Interviewer: How does the starting design, a 74-residue minibinder, sit on its target, a Streptomyces HNH endonuclease family protein?

Target: MTSRGGHHPCCCRRRPCNGCNTRAEVLLTEAVTAPAVGPNCVLTGGVWYSPYDDQYLDSTRKLDVDHLVPLAEAWDSGASAWTPAEREAYANDLDDPRALIAVSAASNRSKADKDPSTWMPPHAGYRCQYLTDWIADKIRYGLTVDPAEHTALTEGLAHCPDQPVTVTLAR

Starting design: MDKEELFKLIKKLSKKEKEELVELADKNSGFIIDGSSYDKDGNPTDTQLKIAQMSLLMTNLEAFEKWLKKYLKK

In silico complex, binder last:
Amino acid sequence: MTSRGGHHPCCCRRRPCNGCNTRAEVLLTEAVTAPAVGPNCVLTGGVWYSPYDDQYLDSTRKLDVDHLVPLAEAWDSGASAWTPAEREAYANDLDDPRALIAVSAASNRSKADKDPSTWMPPHAGYRCQYLTDWIADKIRYGLTVDPAEHTALTEGLAHCPDQPVTVTLAR
Amino acid sequence: MDKEELFKLIKKLSKKEKEELVELADKNSGFIIDGSSYDKDGNPTDTQLKIAQMSLLMTNLEAFEKWLKKYLKK
Repeated sequence: MTSRGGHHPCCCRRRPCNGCNTRAEVLLTEAVTAPAVGPNCVLTGGVWYSPYDDQYLDSTRKLDVDHLVPLAEAWDSGASAWTPAEREAYANDLDDPRALIAVSAASNRSKADKDPSTWMPPHAGYRCQYLTDWIADKIRYGLTVDPAEHTALTEGLAHCPDQPVTVTLAR
Repeated sequence: MDKEELFKLIKKLSKKEKEELVELADKNSGFIIDGSSYDKDGNPTDTQLKIAQMSLLMTNLEAFEKWLKKYLKK
């Protein structure tokens, strides 16, 4: 790990000086039981809850940190026209808990880069929150929605409680 | 070449080449590649390769294109 600290350019979000990258930061924030943090941000112990498939997992090796709206979807939805800095901000967004989520590797492999028209969390009780978070992420970054995706969002949310969604715009 | 065609080529890379791609992406994305990113045989998973591809497209297209030229000319 580098010896630089603070806001120095070499301590960027991609490889911070303290050894805790974006993945590690999400894992630390979302742990149900906190892991121990060792040198170079090596995590030991801990327990996480995966809302995608309603599973508790006791090893970071069983977890993916997922972009809820996948990087490929963001690229197709407008990010291909952004500056590199704007795309990096999307990829490493630690400022909205809806952007990145720790989930079981198994459920994330099933999701891949799919949208709600082709994949929904197997945990039915999470689906309303998932669709709401998807919309919030799209609004936060000004991403577009295609017709099949729009239909899936509107039909899925028709069965969900009406509630306002507060979104801080990132762009 | 679009990102789907490129991913088909990425899936055909050797284990070592896949690991090089993942390491290149790790340097540019802030994600540390760990055990959840590898299958039981030690190959990067398709999900992790897709993340690697997309993180480079998102954050460092120039580095990705330079790396690709090396492999597409093999």

Designer: Every structure and outcome here is computed, and none is measured. The binder's third helix lays Met54, Leu57 and Met58 against a helical patch around target Trp75, joined by Lys3 from its first helix. A binder loop sets Phe31 against target Thr22, Val65 and His67.

Interviewer: Binder Thr59, in the third helix, rests against target Glu88. Is T59I expected to raise or lower affinity?

Designer: Neither, so the starting design stays. Isoleucine also reaches target Ala91, apparently to no advantage.

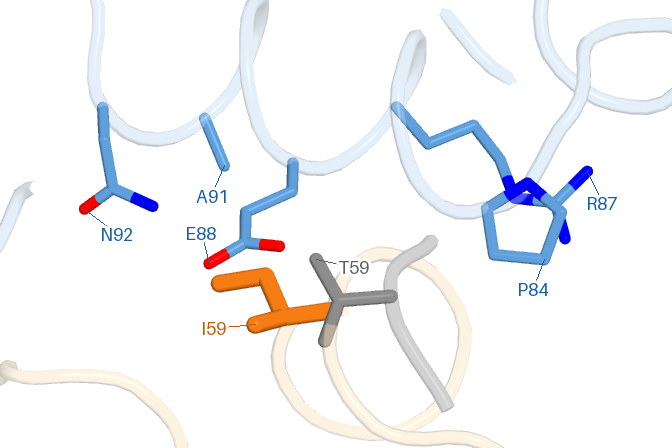
T59I beside target Glu88 and Ala91, with the old side chain gray, the new one orange and target residues blue. Dashes in these pictures mark polar contacts in a single prediction; the description keeps to bonds found in a majority of the models.

Interviewer: Binder Ile32, in the loop, leans on target Asn21. Does I32G at least match the starting design?

Designer: Yes, it is predicted to surpass it by far, and is kept. Glycine only grazes target Asn21 and Arg23, but binder Phe31 gains backbone hydrogen bonds to target Arg23 and Asn92. Glycine's flexibility probably lets the loop settle closer.

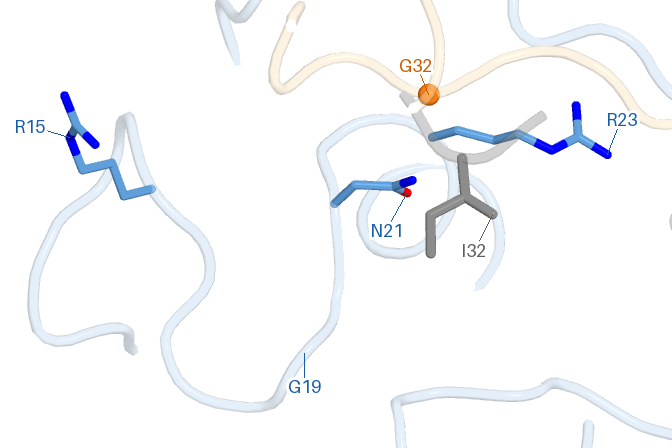
I32G near target Asn21 and Arg23.

Interviewer: Binder Leu61, in the fourth helix, has no lasting target contact. How would you describe the impact of L61K on binding?

Designer: Positive, by prediction, so it is carried forward. Lysine makes no lasting contact either, leaving the gain unexplained.

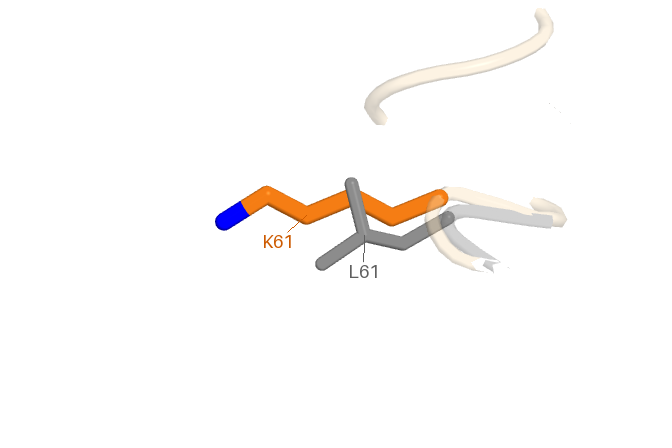
L61K, with no target residue close enough to draw.

Interviewer: Binder Thr59 still touches target Glu88. Were the binder to carry T59I now, how would it fare against the best design so far?

Designer: Likely worse. Isoleucine keeps that contact, but backbone hydrogen bonds from binder Gly30 to target Thr22 and binder Met58 to target Glu88 disappear. A previously neutral mutation may cost something once the fit has changed.

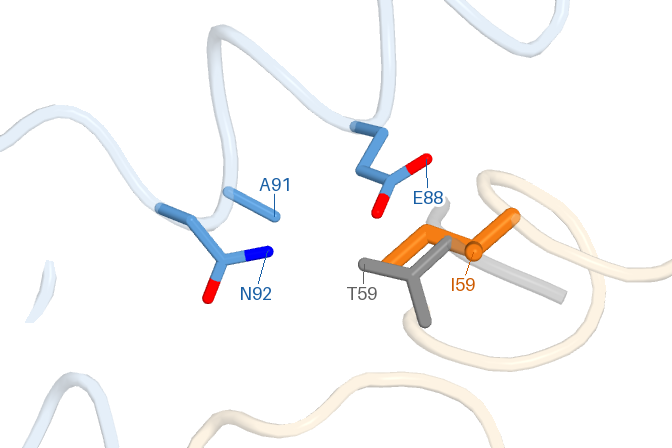
T59I near target Glu88, Ala91 and Asn92.

Interviewer: The backbone of binder loop residue Ser29 hydrogen-bonds to target Asn92, while binder Thr59 meets target Glu88. Would S29V+T59S outcompete the best design so far?

Designer: No, it is predicted to lose heavily. Both new residues merely brush the target, and binder Phe31 loses target Val65 and Leu100 while gaining Ala91. The loop seems to shift, though neither mutation can be blamed alone.

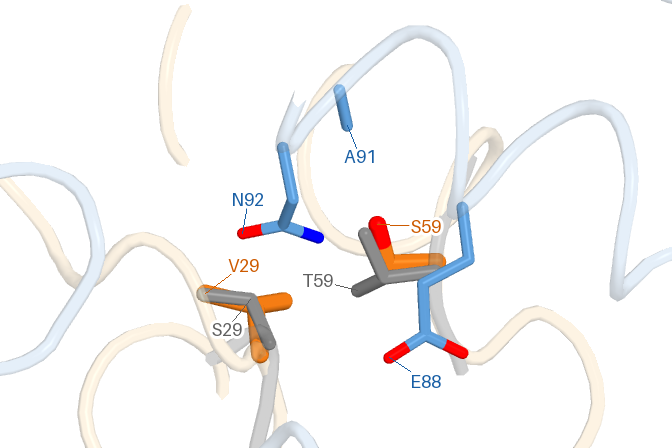
S29V+T59S with target Glu88, Ala91 and Asn92.

Interviewer: Binder Lys3 lies against target Ala72 and Trp75 and forms a salt bridge with Asp76. Is K3G expected to enhance or reduce affinity?

Designer: Expected to reduce it sharply. Glycine holds none of those contacts. Lysine probably suits this spot by offering both a hydrocarbon stem for packing and a positive tip.

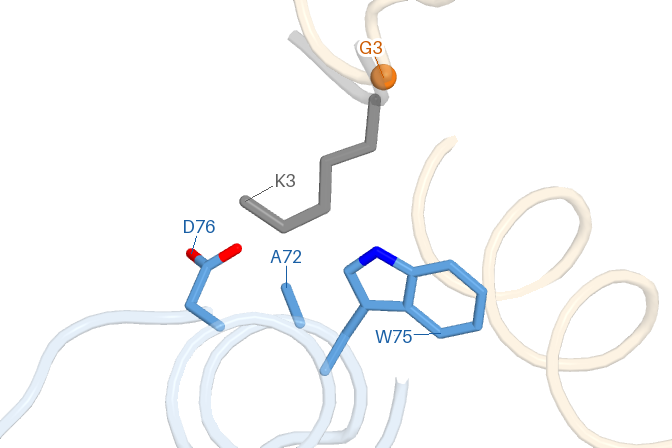
K3G facing target Ala72, Trp75 and Asp76.

Interviewer: Back to binder Thr59, against target Glu88. I need something as good as the best design so far. Does T59Y clear that bar?

Designer: No, its predicted binding falls far short. Tyrosine adds packing against target Ala91 and a hydrogen bond to Asn92, but binder Gly30 and Met58 lose backbone hydrogen bonds, and binder Lys3 leaves target Ala72. Accommodating the ring may disturb the wider interface.

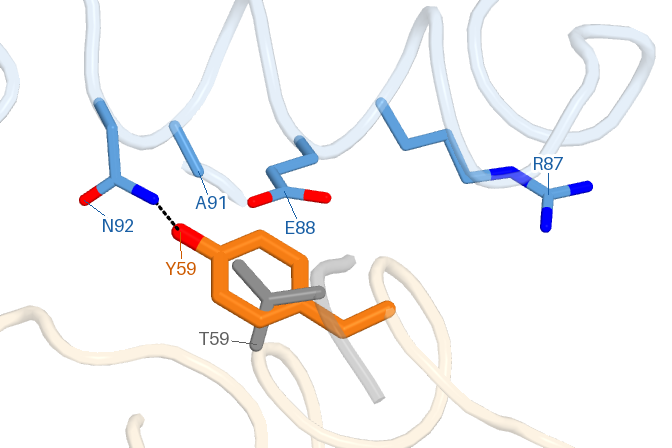
T59Y beside target Glu88, Ala91 and Asn92.

Interviewer: Binder Met54 nestles against target Leu71, Ala72 and Trp75. What impact does M54A have?

Designer: Strongly negative, the predictions say. Alanine retains the first two contacts but cannot reach target Trp75, and backbone hydrogen bonds rearrange elsewhere. Covering that aromatic ring probably takes a longer side chain.

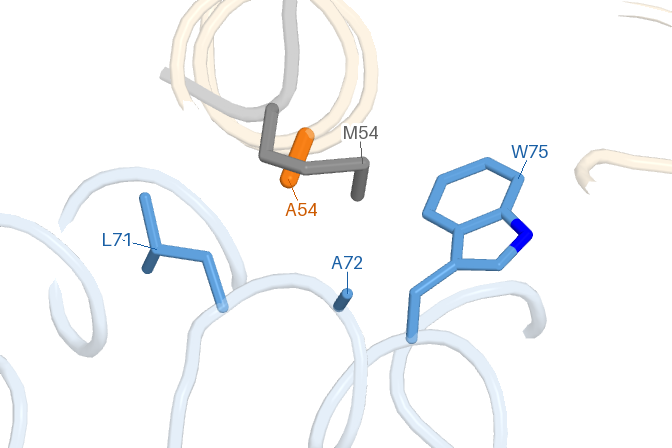
M54A with target Leu71, Ala72 and Trp75.

Interviewer: Binder Met58 sits among target Leu71, Trp75, Ala79, Arg87 and Tyr90, its backbone bonded to that of Glu88. How would a binder carrying M58N fare?

Designer: Likely far worse. No reliable bound arrangement emerges, so there are no new contacts to read. A short polar amide presumably suits this largely hydrophobic pocket poorly.

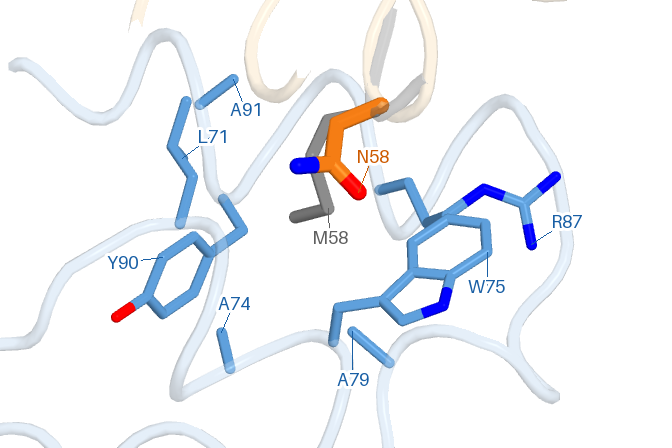
M58N laid onto the earlier design's pose, among target Leu71, Trp75 and Tyr90.

Interviewer: Would M58I, replacing the same pocket-filling methionine, outcompete the best design so far?

Designer: No, it is expected to lose by a wide margin. Isoleucine touches target Leu71, Trp75 and Arg87 but misses Ala79 and Tyr90. Hydrophobicity alone seems insufficient without methionine's unbranched reach.

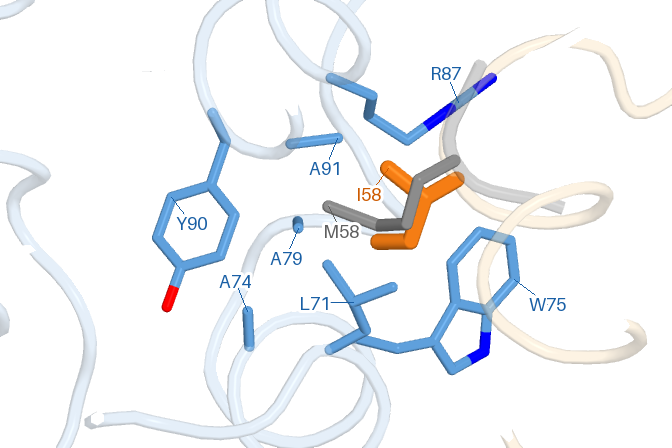
M58I among target Leu71, Trp75, Ala79, Arg87 and Tyr90.

Interviewer: Binder Met58's contacts include target Arg87. Should M58E strengthen or weaken binding?

Designer: It is expected to weaken it greatly. Glutamate forms a salt bridge with that arginine, but the binder sits differently and this residue's pocket packing is gone. Burying a charge there is probably too costly.

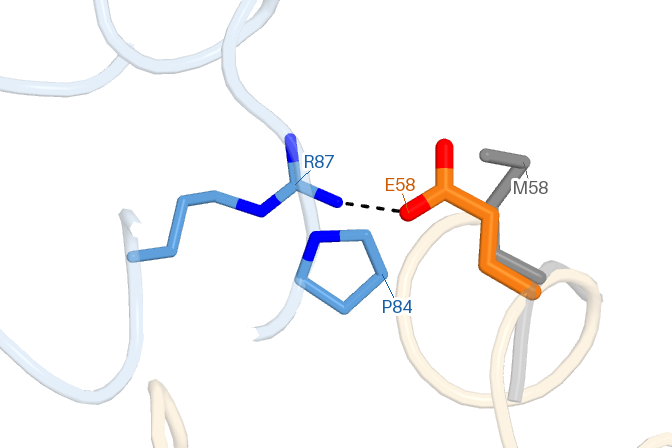
M58E near target Pro84 and Arg87, with the old binder laid onto the new pose.

Interviewer: Binder Ile33, in the loop, only skims target Arg23. Does I33W measure up to the best design so far?

Designer: No, it is predicted to fall far below it. Tryptophan likewise skims that arginine, while binder Asn28 gains a backbone hydrogen bond and Met58 loses one. These contacts don't explain so large a drop.

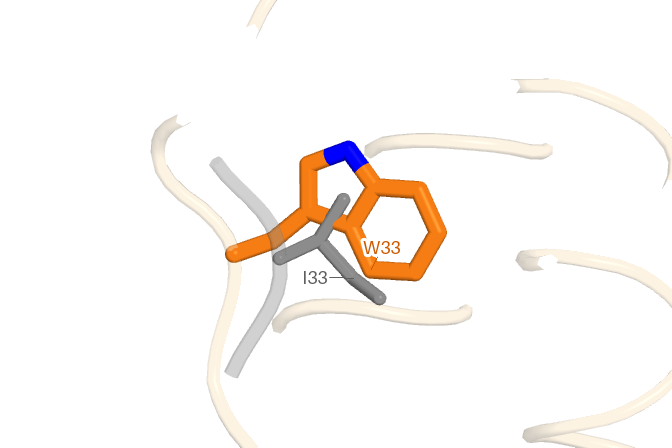
I33W, with no target residue within drawing range.

Interviewer: Binder Phe31 fits against target Thr22, Val65, His67 and Leu100. How would you describe the effect of F31Y?

Designer: Very negative, as modelled. Tyrosine hydrogen-bonds to the backbone of target Val65 but loses Leu100, and binder Ser29 lets go of target Asn92. The added hydroxyl may keep the ring from seating as well.

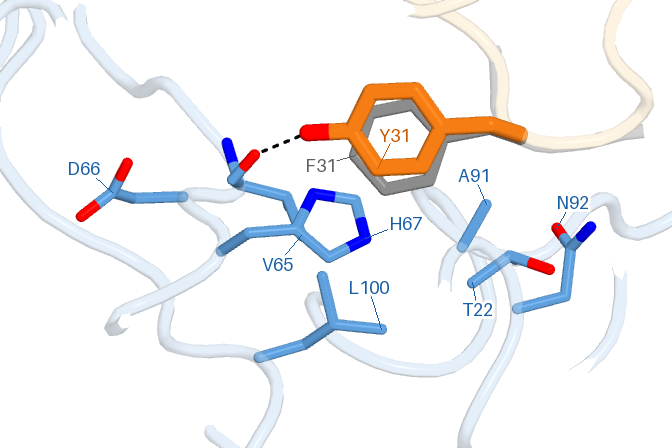
F31Y among target Thr22, Val65, His67 and Leu100.

Interviewer: Binder Ser36, in the loop, currently has no consistent target contact. How would the design fare with S36Q?

Designer: Likely on par, so serine stays. Glutamine just brushes target Asp64, probably too lightly to matter.

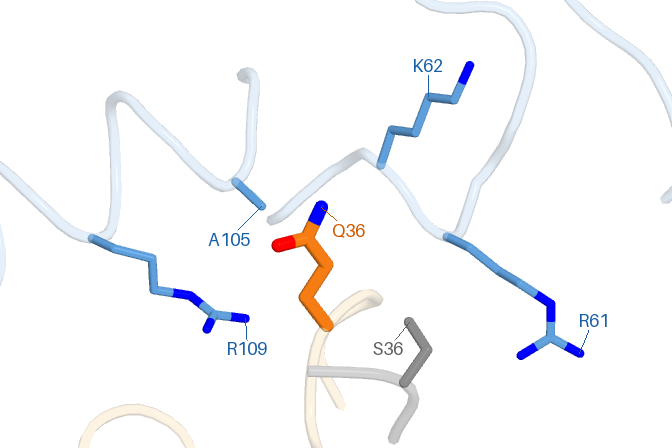
S36Q near target Arg61, Lys62 and Arg109.

Interviewer: Next door, binder Ser37 grazes target Arg109. Would S37W outcompete the best design so far?

Designer: Plausibly not; they are predicted to be evenly matched, and it isn't kept. Tryptophan lies against target Ala105 and Arg109 and hydrogen-bonds to Asp64. The contacts don't reveal why that brings no gain.

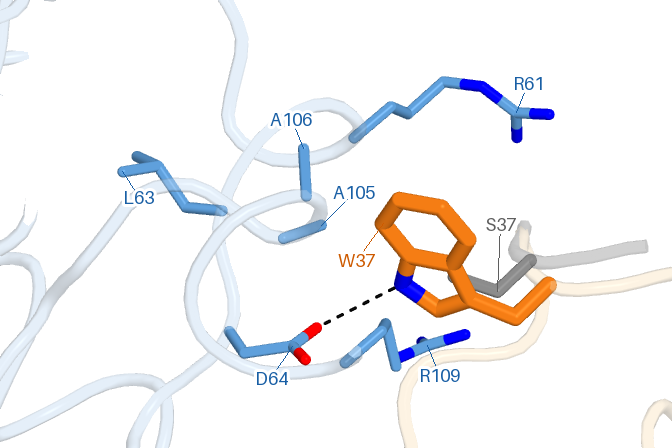
S37W beside target Asp64, Ala105 and Arg109.

Interviewer: Binder Gly32 lightly touches target Asn21 and Arg23, and binder Asp34 forms a salt bridge with that arginine, near target Asp64. Is G32Q+D34E expected to raise or lower affinity?

Designer: Expected to lower it steeply, with no dependable placement on the target. Losing glycine may undo the loop's close fit, consistent with isoleucine's poorer showing there, but this step cannot separate the two mutations.

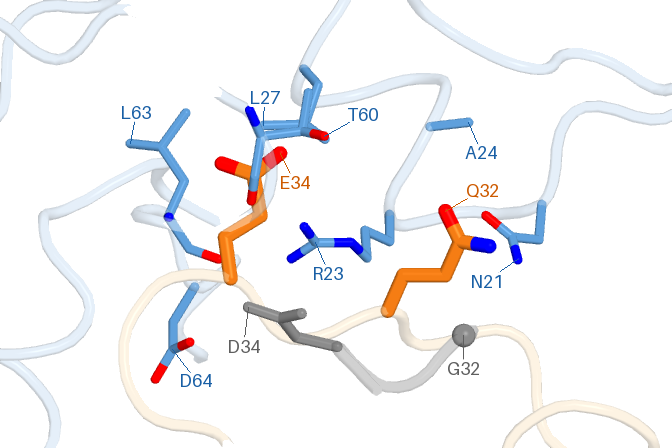
G32Q+D34E laid onto the earlier design's pose, near target Asn21, Arg23 and Asp64.

Interviewer: Binder Ser37 scarcely meets target Arg109, and binder Tyr38 has no stable target contact. Is S37E+Y38R at least as good as the best design so far?

Designer: Yes, it is predicted to surpass it, and both mutations are kept. Binder Glu37 forms a salt bridge with target Arg109, despite the like charge of target Asp64 nearby, while binder Arg38 finds no steady partner. The bridge may help, but neither mutation is tested alone.

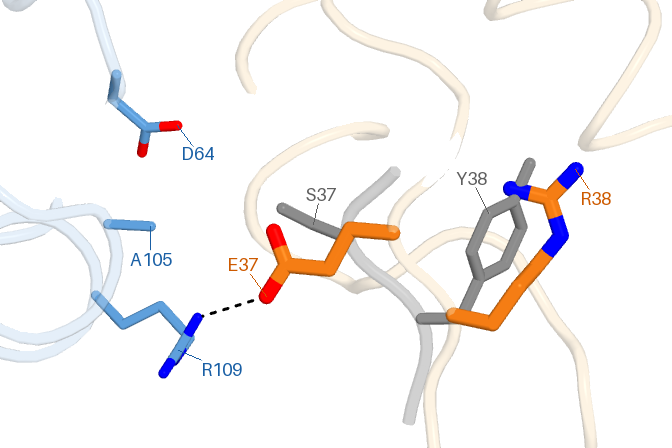
S37E+Y38R with target Asp64, Ala105 and Arg109.

Interviewer: Which design comes out best overall?

Designer: The one carrying I32G+S37E+Y38R+L61K, predicted to bind far better than the start, with a confidently modelled interface.

Final design: MDKEELFKLIKKLSKKEKEELVELADKNSGFGIDGSERDKDGNPTDTQLKIAQMSLLMTNKEAFEKWLKKYLKK

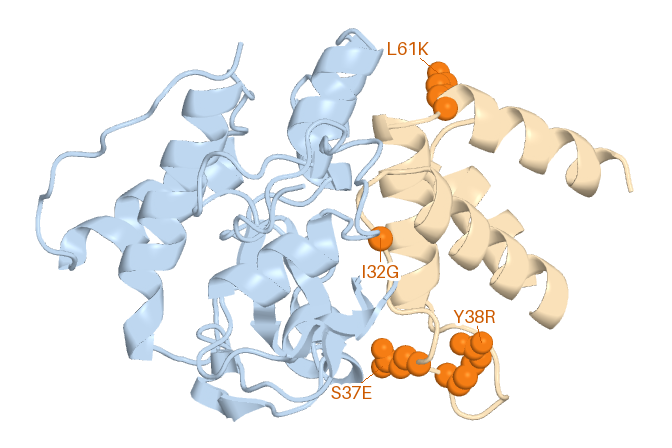
The final complex, with the target pale blue, the binder pale orange and side chains that differ from the start as orange spheres.

Interviewer: So what does this target want from a binder?

Designer: The predictions favor long, flexible, nonpolar side chains, binder Met54 and Met58, around target Trp75, with binder Lys3 packing alongside and pairing with target Asp76. In the binder's loop they favor phenylalanine at 31 and glycine at 32, which seems to let the backbone hydrogen-bond to the target. They also favor binder Glu37, facing target Arg109, together with binder Arg38, and lysine at 61 for unclear reasons.

They argue against trimming binder Lys3 or Met54, putting branched, polar or charged residues at 58, adding a hydroxyl at 31 or tryptophan at 33, and enlarging Thr59. A new contact seems a poor trade when it unsettles those already carrying the interface.